# Design review: a minibinder against an HPt domain-containing protein

The site on this gammaproteobacterial HPt domain-containing protein poses a problem of mixed chemistry. Its helices present aliphatic and aromatic side chains beside a stretch of small and polar residues, with several arginines adding positive charge. A binder must cover nonpolar surface without leaving buried polar groups short of partners.

Target sequence: MMESSEQRIAALFKSYRDDLPVRIHDLESKWEELKRGWNLPCAAEFDIACHNIAGSAPTFDLPEIGEAARVVERDIKALINGEADFNSAKVNEIDVKMHALRNSLKSSLG

Starting binder, 68 residues: SSVFDGVSKDDIEFLRALIRYFRSKGVSKSRVLHFRRQFIPDPKSKAVFLEILREEYSEEDDDEDERQ

Here is the predicted structure of the unmutated complex.
């Protein structure tokens, strides 16, 4: 018997935590692309990625990351649905929220 | 001869421990189901997971019973 259930759970959680920096980097890259030119395909991919982090991170005991992702998700959904306009003020608001997401990663993962 | 046939005892113990961990942390049944879809895709493990989930969450989540 090579691993206990506790060791397997810890490995699962470690794998999720190790992957989060890559996921957040990918989000940041999609956001930079959107800033260069708003387009619905990229916005939809960004929205799905935010949704997945917002939904999974609390389950992995990372509620602050989950909340930060949900805050970004709400803004991108409002833009996709036409409930907000894609302009410099909105870009600055989302930039602030993206920095908060990045900072939640540092504070949660060390 | 049950849903547990074809899944190792170690895997069953792991899945049960994981579901109990989620329950101890107050993770809702719907979030645990969402987790299963992303992280436990194997059909045999899915069936075991769902059976254990019904056992472990049966008394704390009445919303499942009200849905149909």
């Amino acid at each position: 018997m090579m691993e206990s259930s506790e060791q397997r759970i810890a490995a699962l959680f470690k794998s999720y935590r190790d992957d989060l920096p890559v996921r957040i980097h990918d989000l940041e890259s999609k956001w930079e692309e959107l800033k260069r030119g708003w387009n619905l395909p990229c916005a939809a991919e960004f929205d799905i990625a935010c949704h997945n982090i917002a939904g999974s991170a609390p389950t992995f005991d990372l509620p602050e990351i989950g909340e930060a992702a949900r805050v970004v998700e709400r803004d991108i959904k409002a833009l996709i649905n036409g409930e907000a306009d894609f302009n410099s003020a909105k870009v600055n608001e989302i930039d602030v929220k993206m920095h908060a997401l990045r900072n939640s990663l540092k504070s949660s993962l060390g | 001869s049950s849903v547990f046939d074809g899944v190792s005892k170690d895997d069953i113990e792991f899945l049960r421990a994981l579901i109990r961990y989620f329950r101890s942390k107050g993770v809702s049944k719907s979030r645990v189901l969402h987790f299963r879809r992303q992280f436990i895709p194997d059909p045999k493990s899915k069936a075991v997971f769902l059976e254990i989930l019904r056992e472990e969450y049966s008394e704390e989540d009445d919303d499942e019973d009200e849905r149909q």

All structures, and all judgments of whether binding rises, falls or holds, are computed rather than measured. The starting binder meets the target with its first two helices, and each round makes substitutions in the running best binder.

Round 1. Proline 41 to threonine and glutamate 66 to aspartate alter two loop residues with no lasting target contact. The pair makes for a better predicted binder and is carried forward. Neither new residue settles against the target, so the contacts do not explain the gain.

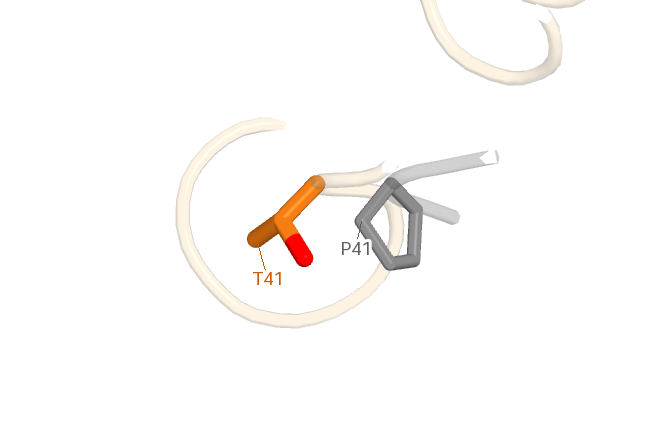
Proline 41 to threonine, with no target residue near enough to draw; close-ups show the old side chain in gray, the new in orange and target residues in blue. Only one of the repeated predictions is pictured each time, with dashes for its possible hydrogen bonds; the text follows the consensus of the predictions, so the two can differ.

Round 2. In helix 1, aspartate 11 to proline replaces the salt-bridge partner of target Arg8, and alanine 17 to proline replaces a residue that grazes target Ser5 and Ile9. The change is predicted to hurt binding badly and is dropped. Binder Pro17 rests on target Ser5, but the salt bridge disappears and binder Leu18 loses target Ile9. Both the missing charge and proline's tendency to disrupt helices could contribute.

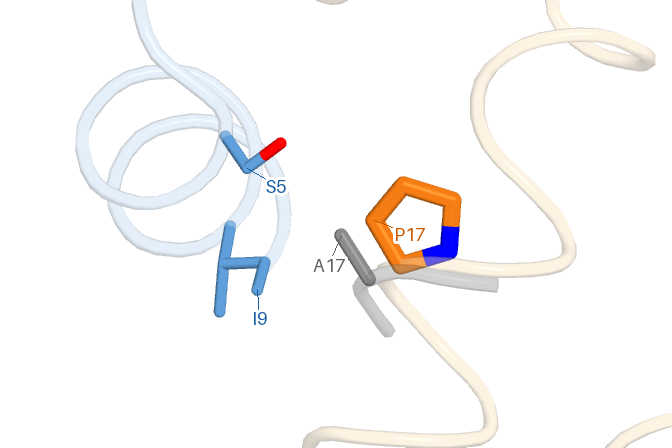
Alanine 17 to proline, beside target Ser5 and Ile9.

Round 3. Histidine 34 to phenylalanine changes a helix 2 residue lying against target Asn52 and Gly55. Introducing it increases predicted affinity, and it joins the running best. Binder Phe34 keeps both contacts and adds target His51 and Ser56. The larger, less polar ring probably covers more of the surface left open by the target's glycine, which has no side chain.

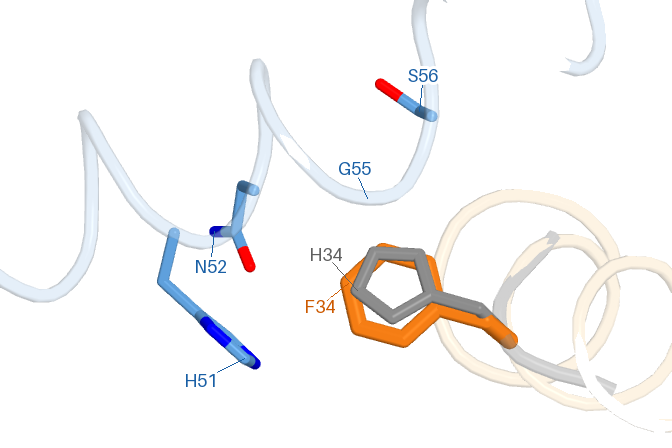
Histidine 34 to phenylalanine, with target His51, Asn52, Gly55 and Ser56.

Round 4. Aspartate 10 to glycine in helix 1 comes with serine 45 to asparagine in helix 3 and two loop substitutions, glutamate 59 to glycine and aspartate 61 to proline. Of the old residues, only Asp10 has a steady partner, target Met2. The set makes for a worse predicted binder and is discarded. Binder Gly10 merely brushes target Arg8. Glycine may loosen the helix, though its effect is not isolated.

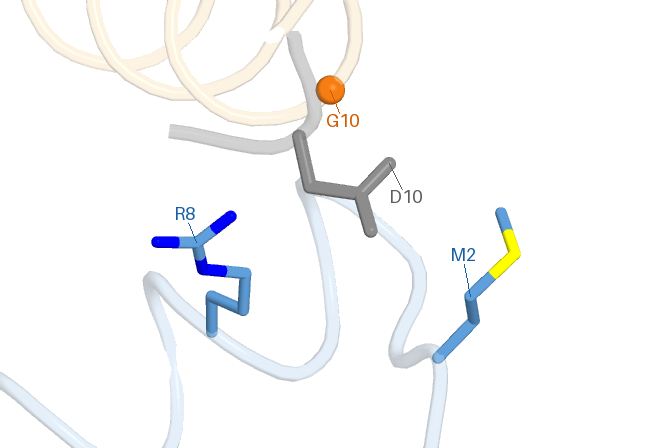
Aspartate 10 to glycine, near target Met2 and Arg8.

Round 5. Leucine 18 to methionine alters a helix 1 residue seated on target Ile9 and Leu12. The change hurts modelled binding, so leucine stays. Methionine retains only target Ile9, although binder Val27 gains contact with target Thr59. Branched leucine likely fits between the two aliphatic side chains better than a flexible, unbranched chain does.

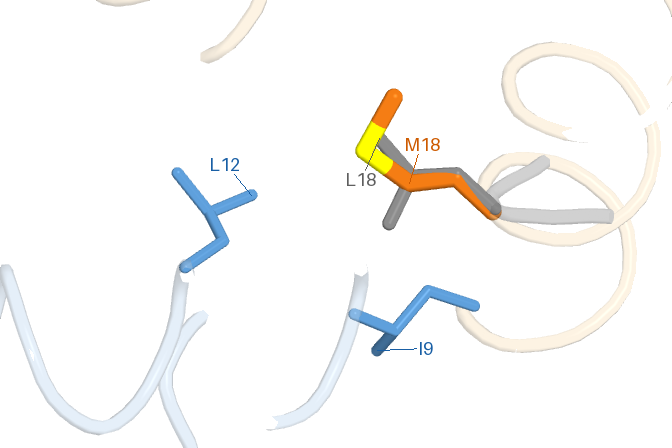
Leucine 18 to methionine, with target Ile9 and Leu12.

Round 6. Aspartate 10 to glutamate and phenylalanine 14 to isoleucine both fall in helix 1, where the aspartate touches target Met2 and the ring lies on target Arg8 and Ile9. Introducing them sharply decreases predicted affinity, and neither is kept. The binder cannot be placed reliably, so there are no new contacts to read. Losing the broad aromatic face is a plausible cause, but the two substitutions cannot be separated.

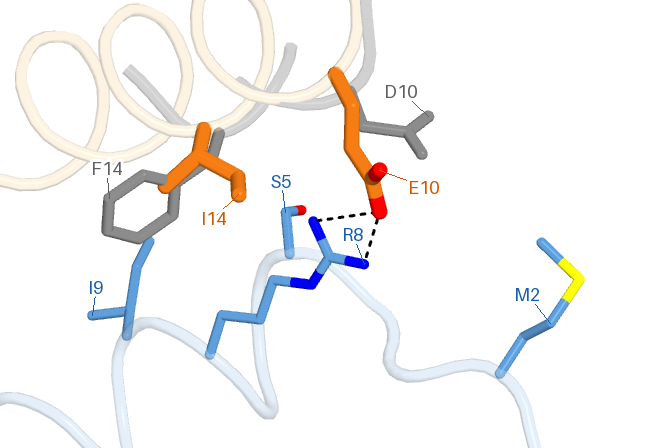
Phenylalanine 14 to isoleucine and aspartate 10 to glutamate, with target Met2, Ser5, Arg8 and Ile9.

Round 7. Glutamate 13 to alanine, at a helix 1 position grazing target Ser5, accompanies arginine 31 to leucine, phenylalanine 34 to valine and phenylalanine 35 to alanine in helix 2. The arginine hydrogen-bonds to the backbone of target Gly55 and leans on target Pro58, near the like charge of target Arg70. Binder Phe34 covers the patch around target Gly55, while binder Phe35 meets target Leu12 and Phe60. The combination makes for a worse predicted binder and is set aside. Binder Leu31 forms a backbone hydrogen bond with target Thr59, the valine keeps only target Gly55, and binder Ala35 shifts to target Ser56 and Thr59. Lost aromatic packing may outweigh the gains, which include a hydrogen bond between binder Gln38 and target Arg23.

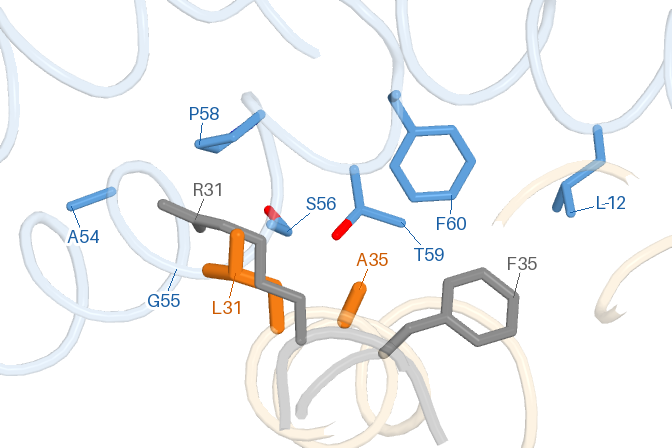
Arginine 31 to leucine and phenylalanine 35 to alanine, with target residues including Leu12, Gly55, Pro58, Thr59 and Phe60.

Round 8. Tyrosine 21 to leucine replaces a helix 1 ring on target Ile9 and Phe13, and phenylalanine 35 to leucine replaces the ring on target Leu12 and Phe60. The change is predicted to hurt binding, and both rings stay. Binder Leu21 holds only target Phe13, and binder Leu35 moves to target Ser56 and Thr59. Binder Lys25 gains a salt bridge to target Asp61, but binder Arg31, Phe34 and Phe39 all lose some packing. The smaller side chains seem to let the helices settle differently.

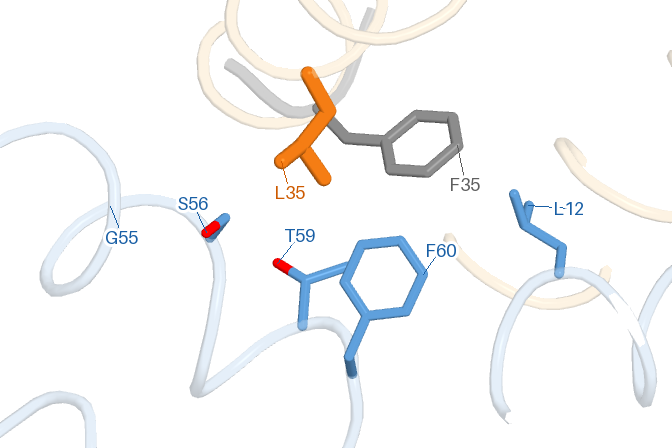
Phenylalanine 35 to leucine, with target Leu12, Gly55, Ser56, Thr59 and Phe60.

Round 9. Aspartate 11 to tyrosine changes the partner of target Arg8, while phenylalanine 22 to glutamine changes a helix 1 residue against target Phe13 and Thr59. Introducing the pair greatly decreases computed affinity, and it is dropped. The tyrosine only skims target Arg8, and the glutamine hydrogen-bonds to the backbone of target Thr59. That bond is probably a poor exchange for a salt bridge and aromatic packing together.

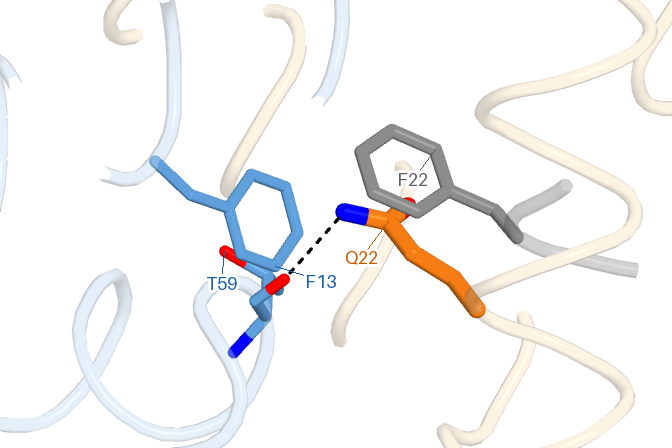
Phenylalanine 22 to glutamine, with target Phe13 and Thr59.

Round 10. Alanine 17 to histidine enlarges a residue in light contact with target Ser5 and Ile9. It makes for an essentially unchanged binder in the prediction, so alanine remains. The histidine lies against target Ser5, which also gains a backbone hydrogen bond with binder Phe14. This position appears to sit at the rim, where extra bulk fits but earns little.

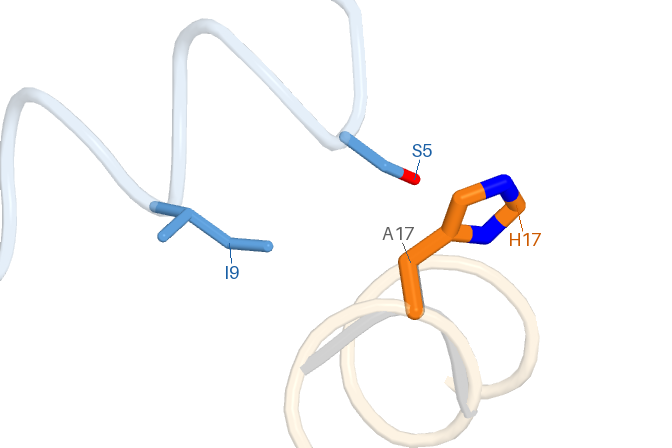
Alanine 17 to histidine, beside target Ser5 and Ile9.

Round 11. Phenylalanine 14 to asparagine replaces the ring on target Arg8 and Ile9, and phenylalanine 22 to histidine replaces the ring on target Phe13 and Thr59. The change severely hurts predicted binding and is discarded. No trustworthy bound arrangement emerges. Smaller, more polar side chains presumably suit this largely nonpolar surface poorly, though the share of each is unknown.

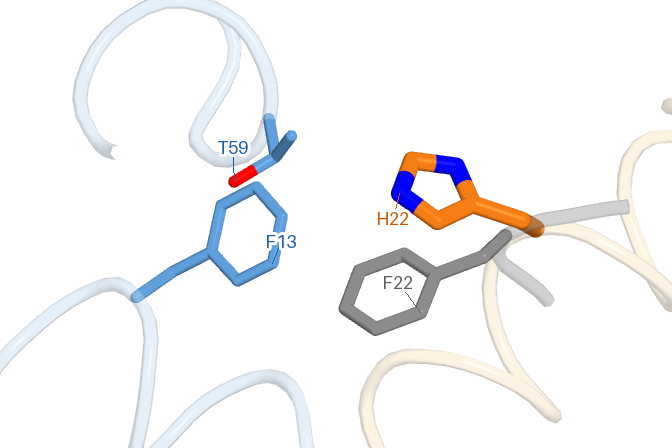
Phenylalanine 22 to histidine, with target Phe13 and Thr59.

Round 12. Alanine 17 to tyrosine, at the position grazing target Ser5 and Ile9, is paired with phenylalanine 35 to asparagine, at the position on target Leu12 and Phe60. Introducing them decreases expected affinity by a wide margin, and the running best stands. The tyrosine contacts target Ser5, Glu6 and Ile9 and hydrogen-bonds to that glutamate. The asparagine moves to target Ser56 and Thr59, hydrogen-bonding to the latter, while binder Phe34 loses target Asn52 and Ser56. Since position 17 tolerates histidine, the missing ring at 35 is the likelier cause.

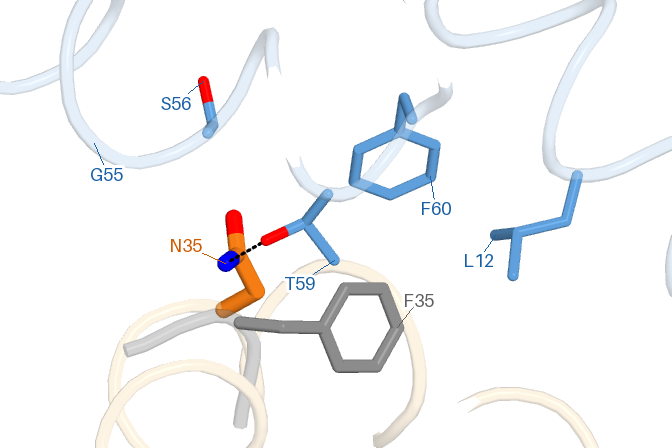
Phenylalanine 35 to asparagine, with target Leu12, Gly55, Ser56, Thr59 and Phe60.

Round 13. Phenylalanine 34 to serine alone changes the residue covering target His51, Asn52, Gly55 and Ser56. It makes for a far worse predicted binder, and phenylalanine is retained. Serine finds no stable partner, and binder Phe22 also loses target Phe13. Serine is probably too short to reach the patch, and the ring may help to seat helix 1 as well.

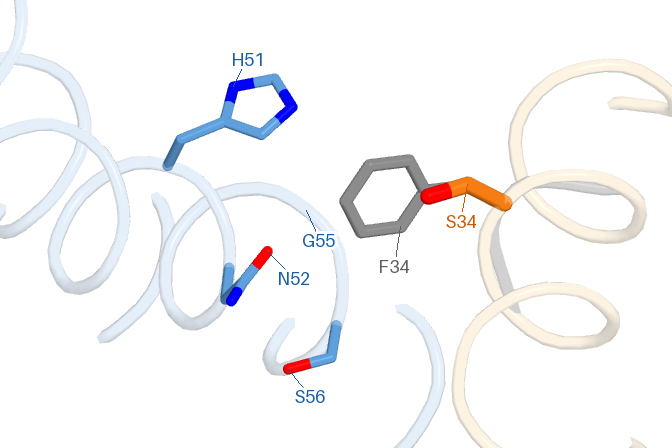
Phenylalanine 34 to serine, with target His51, Asn52, Gly55 and Ser56.

Round 14. Phenylalanine 14 to tryptophan, tyrosine 21 to phenylalanine, phenylalanine 34 to tyrosine and phenylalanine 35 to leucine arrive together. Between them, the first two old residues cover target Arg8, Ile9 and Phe13, and the other two cover target Leu12, Phe60 and the Gly55 patch. The change is computed to hurt binding heavily, and none of it is kept. The binder's placement is too uncertain to assign contacts or a cause, although exact side-chain shape may matter as well as hydrophobicity.

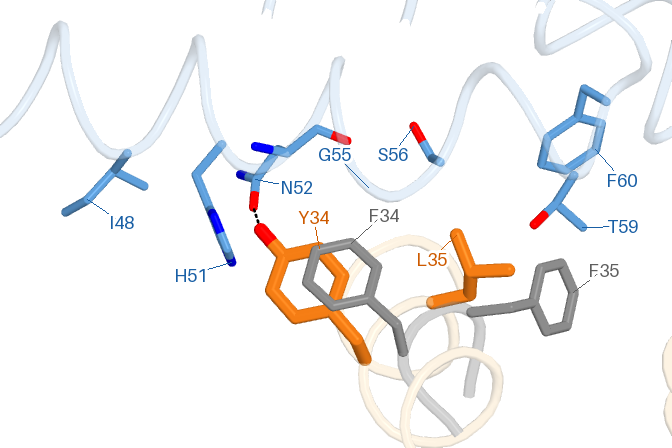
Phenylalanine 34 to tyrosine and phenylalanine 35 to leucine, with target residues including His51, Asn52, Gly55, Thr59 and Phe60.

Round 15. Phenylalanine 39 to methionine alters a helix 2 residue resting on target Tyr16, Ser56 and Phe60. Introducing it leaves predicted affinity about the same, and the running best keeps phenylalanine. Methionine makes only glancing contact with target Leu12 and Phe60, suggesting that this ring contributes less than its contacts imply.

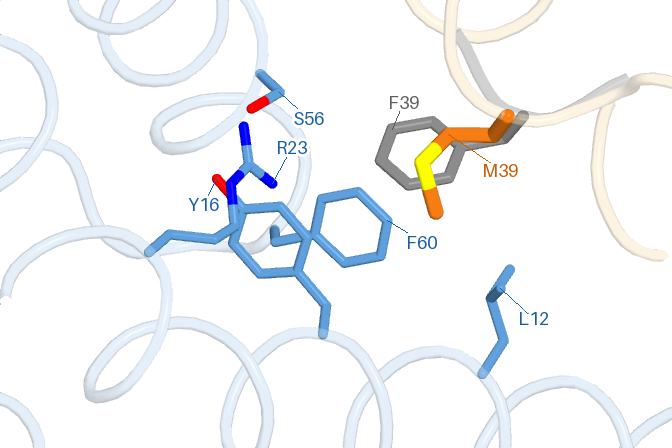
Phenylalanine 39 to methionine, with target Leu12, Tyr16, Arg23, Ser56 and Phe60.

Round 16. Tyrosine 21 to phenylalanine removes a hydroxyl from the ring on target Ile9 and Phe13, and phenylalanine 39 to leucine replaces the ring on target Tyr16, Ser56 and Phe60. The pair makes for a much worse modelled binder and is dropped. Binder Phe21 keeps target Phe13, and binder Leu39 turns to target Leu12. Binder Arg31 moves away from target Arg70 but loses its hydrogen bond to target Gly55. Helix 2 may have shifted, and either substitution could be responsible.

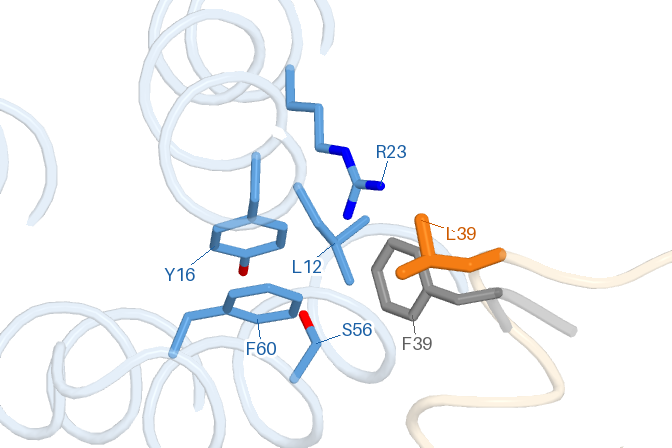
Phenylalanine 39 to leucine, with target Leu12, Tyr16, Arg23, Ser56 and Phe60.

Round 17. Valine 48 to alanine in helix 3 comes with three loop substitutions: glycine 6 to glutamine, glutamate 64 to aspartate and arginine 67 to leucine. None of the old residues touches the target consistently. The change helps predicted binding, and all four are carried forward. Only binder Leu67 reaches the target, brushing its His51 and Gly55, which hardly explains the gain. Removing a positive charge near target Arg70 might help, but no variant isolates this.

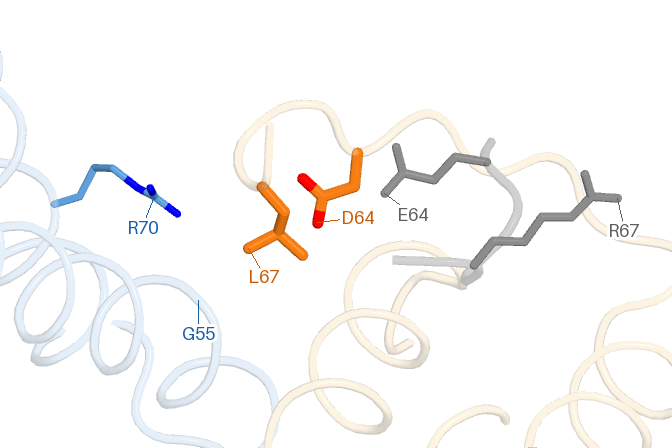
Arginine 67 to leucine and glutamate 64 to aspartate, with the old binder laid onto the new pose, near target Gly55 and Arg70.

The overall best is the design from round 17: SSVFDQVSKDDIEFLRALIRYFRSKGVSKSRVLFFRRQFITDPKSKAAFLEILREEYSEEDDDDDDLQ

It combines the substitutions of rounds 1, 3 and 17 and is predicted to bind far better than the start, with a confidently modelled interface.

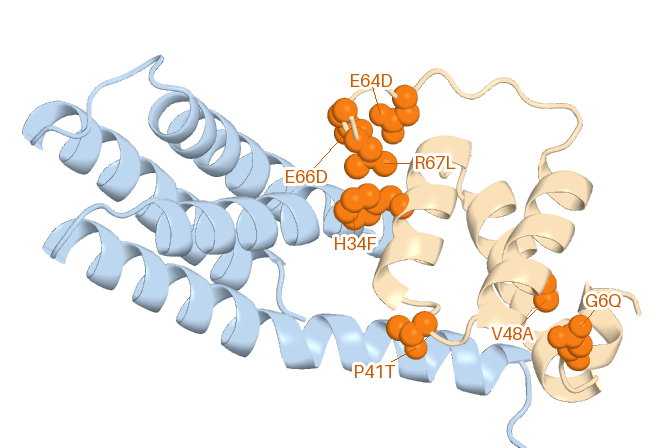
The whole final complex, with the target pale blue, the binder pale orange and side chains that differ from the start as orange spheres.

The predictions favor a largely aromatic binder face spread over two helices. The clearest preferences, each isolated by single substitutions, are phenylalanine at binder position 34, over target His51, Asn52, Gly55 and Ser56, and leucine at position 18, against target Ile9 and Leu12. Combined substitutions support keeping binder Phe14 on target Arg8 and Ile9, binder Tyr21 and Phe22 around target Phe13, and binder Phe35 on target Leu12 and Phe60. With the same caution, they favor binder Asp11 for its salt bridge to target Arg8 and binder Arg31 for its hydrogen bond to the backbone of target Gly55.

There is some latitude at binder position 17, which accepts histidine, and at 39, which accepts methionine. Substitutions outside the main interface can also improve the prediction, for unclear reasons. The predictions discourage proline or glycine in helix 1 and smaller or polar replacements for the central rings, even where these bring new hydrogen bonds.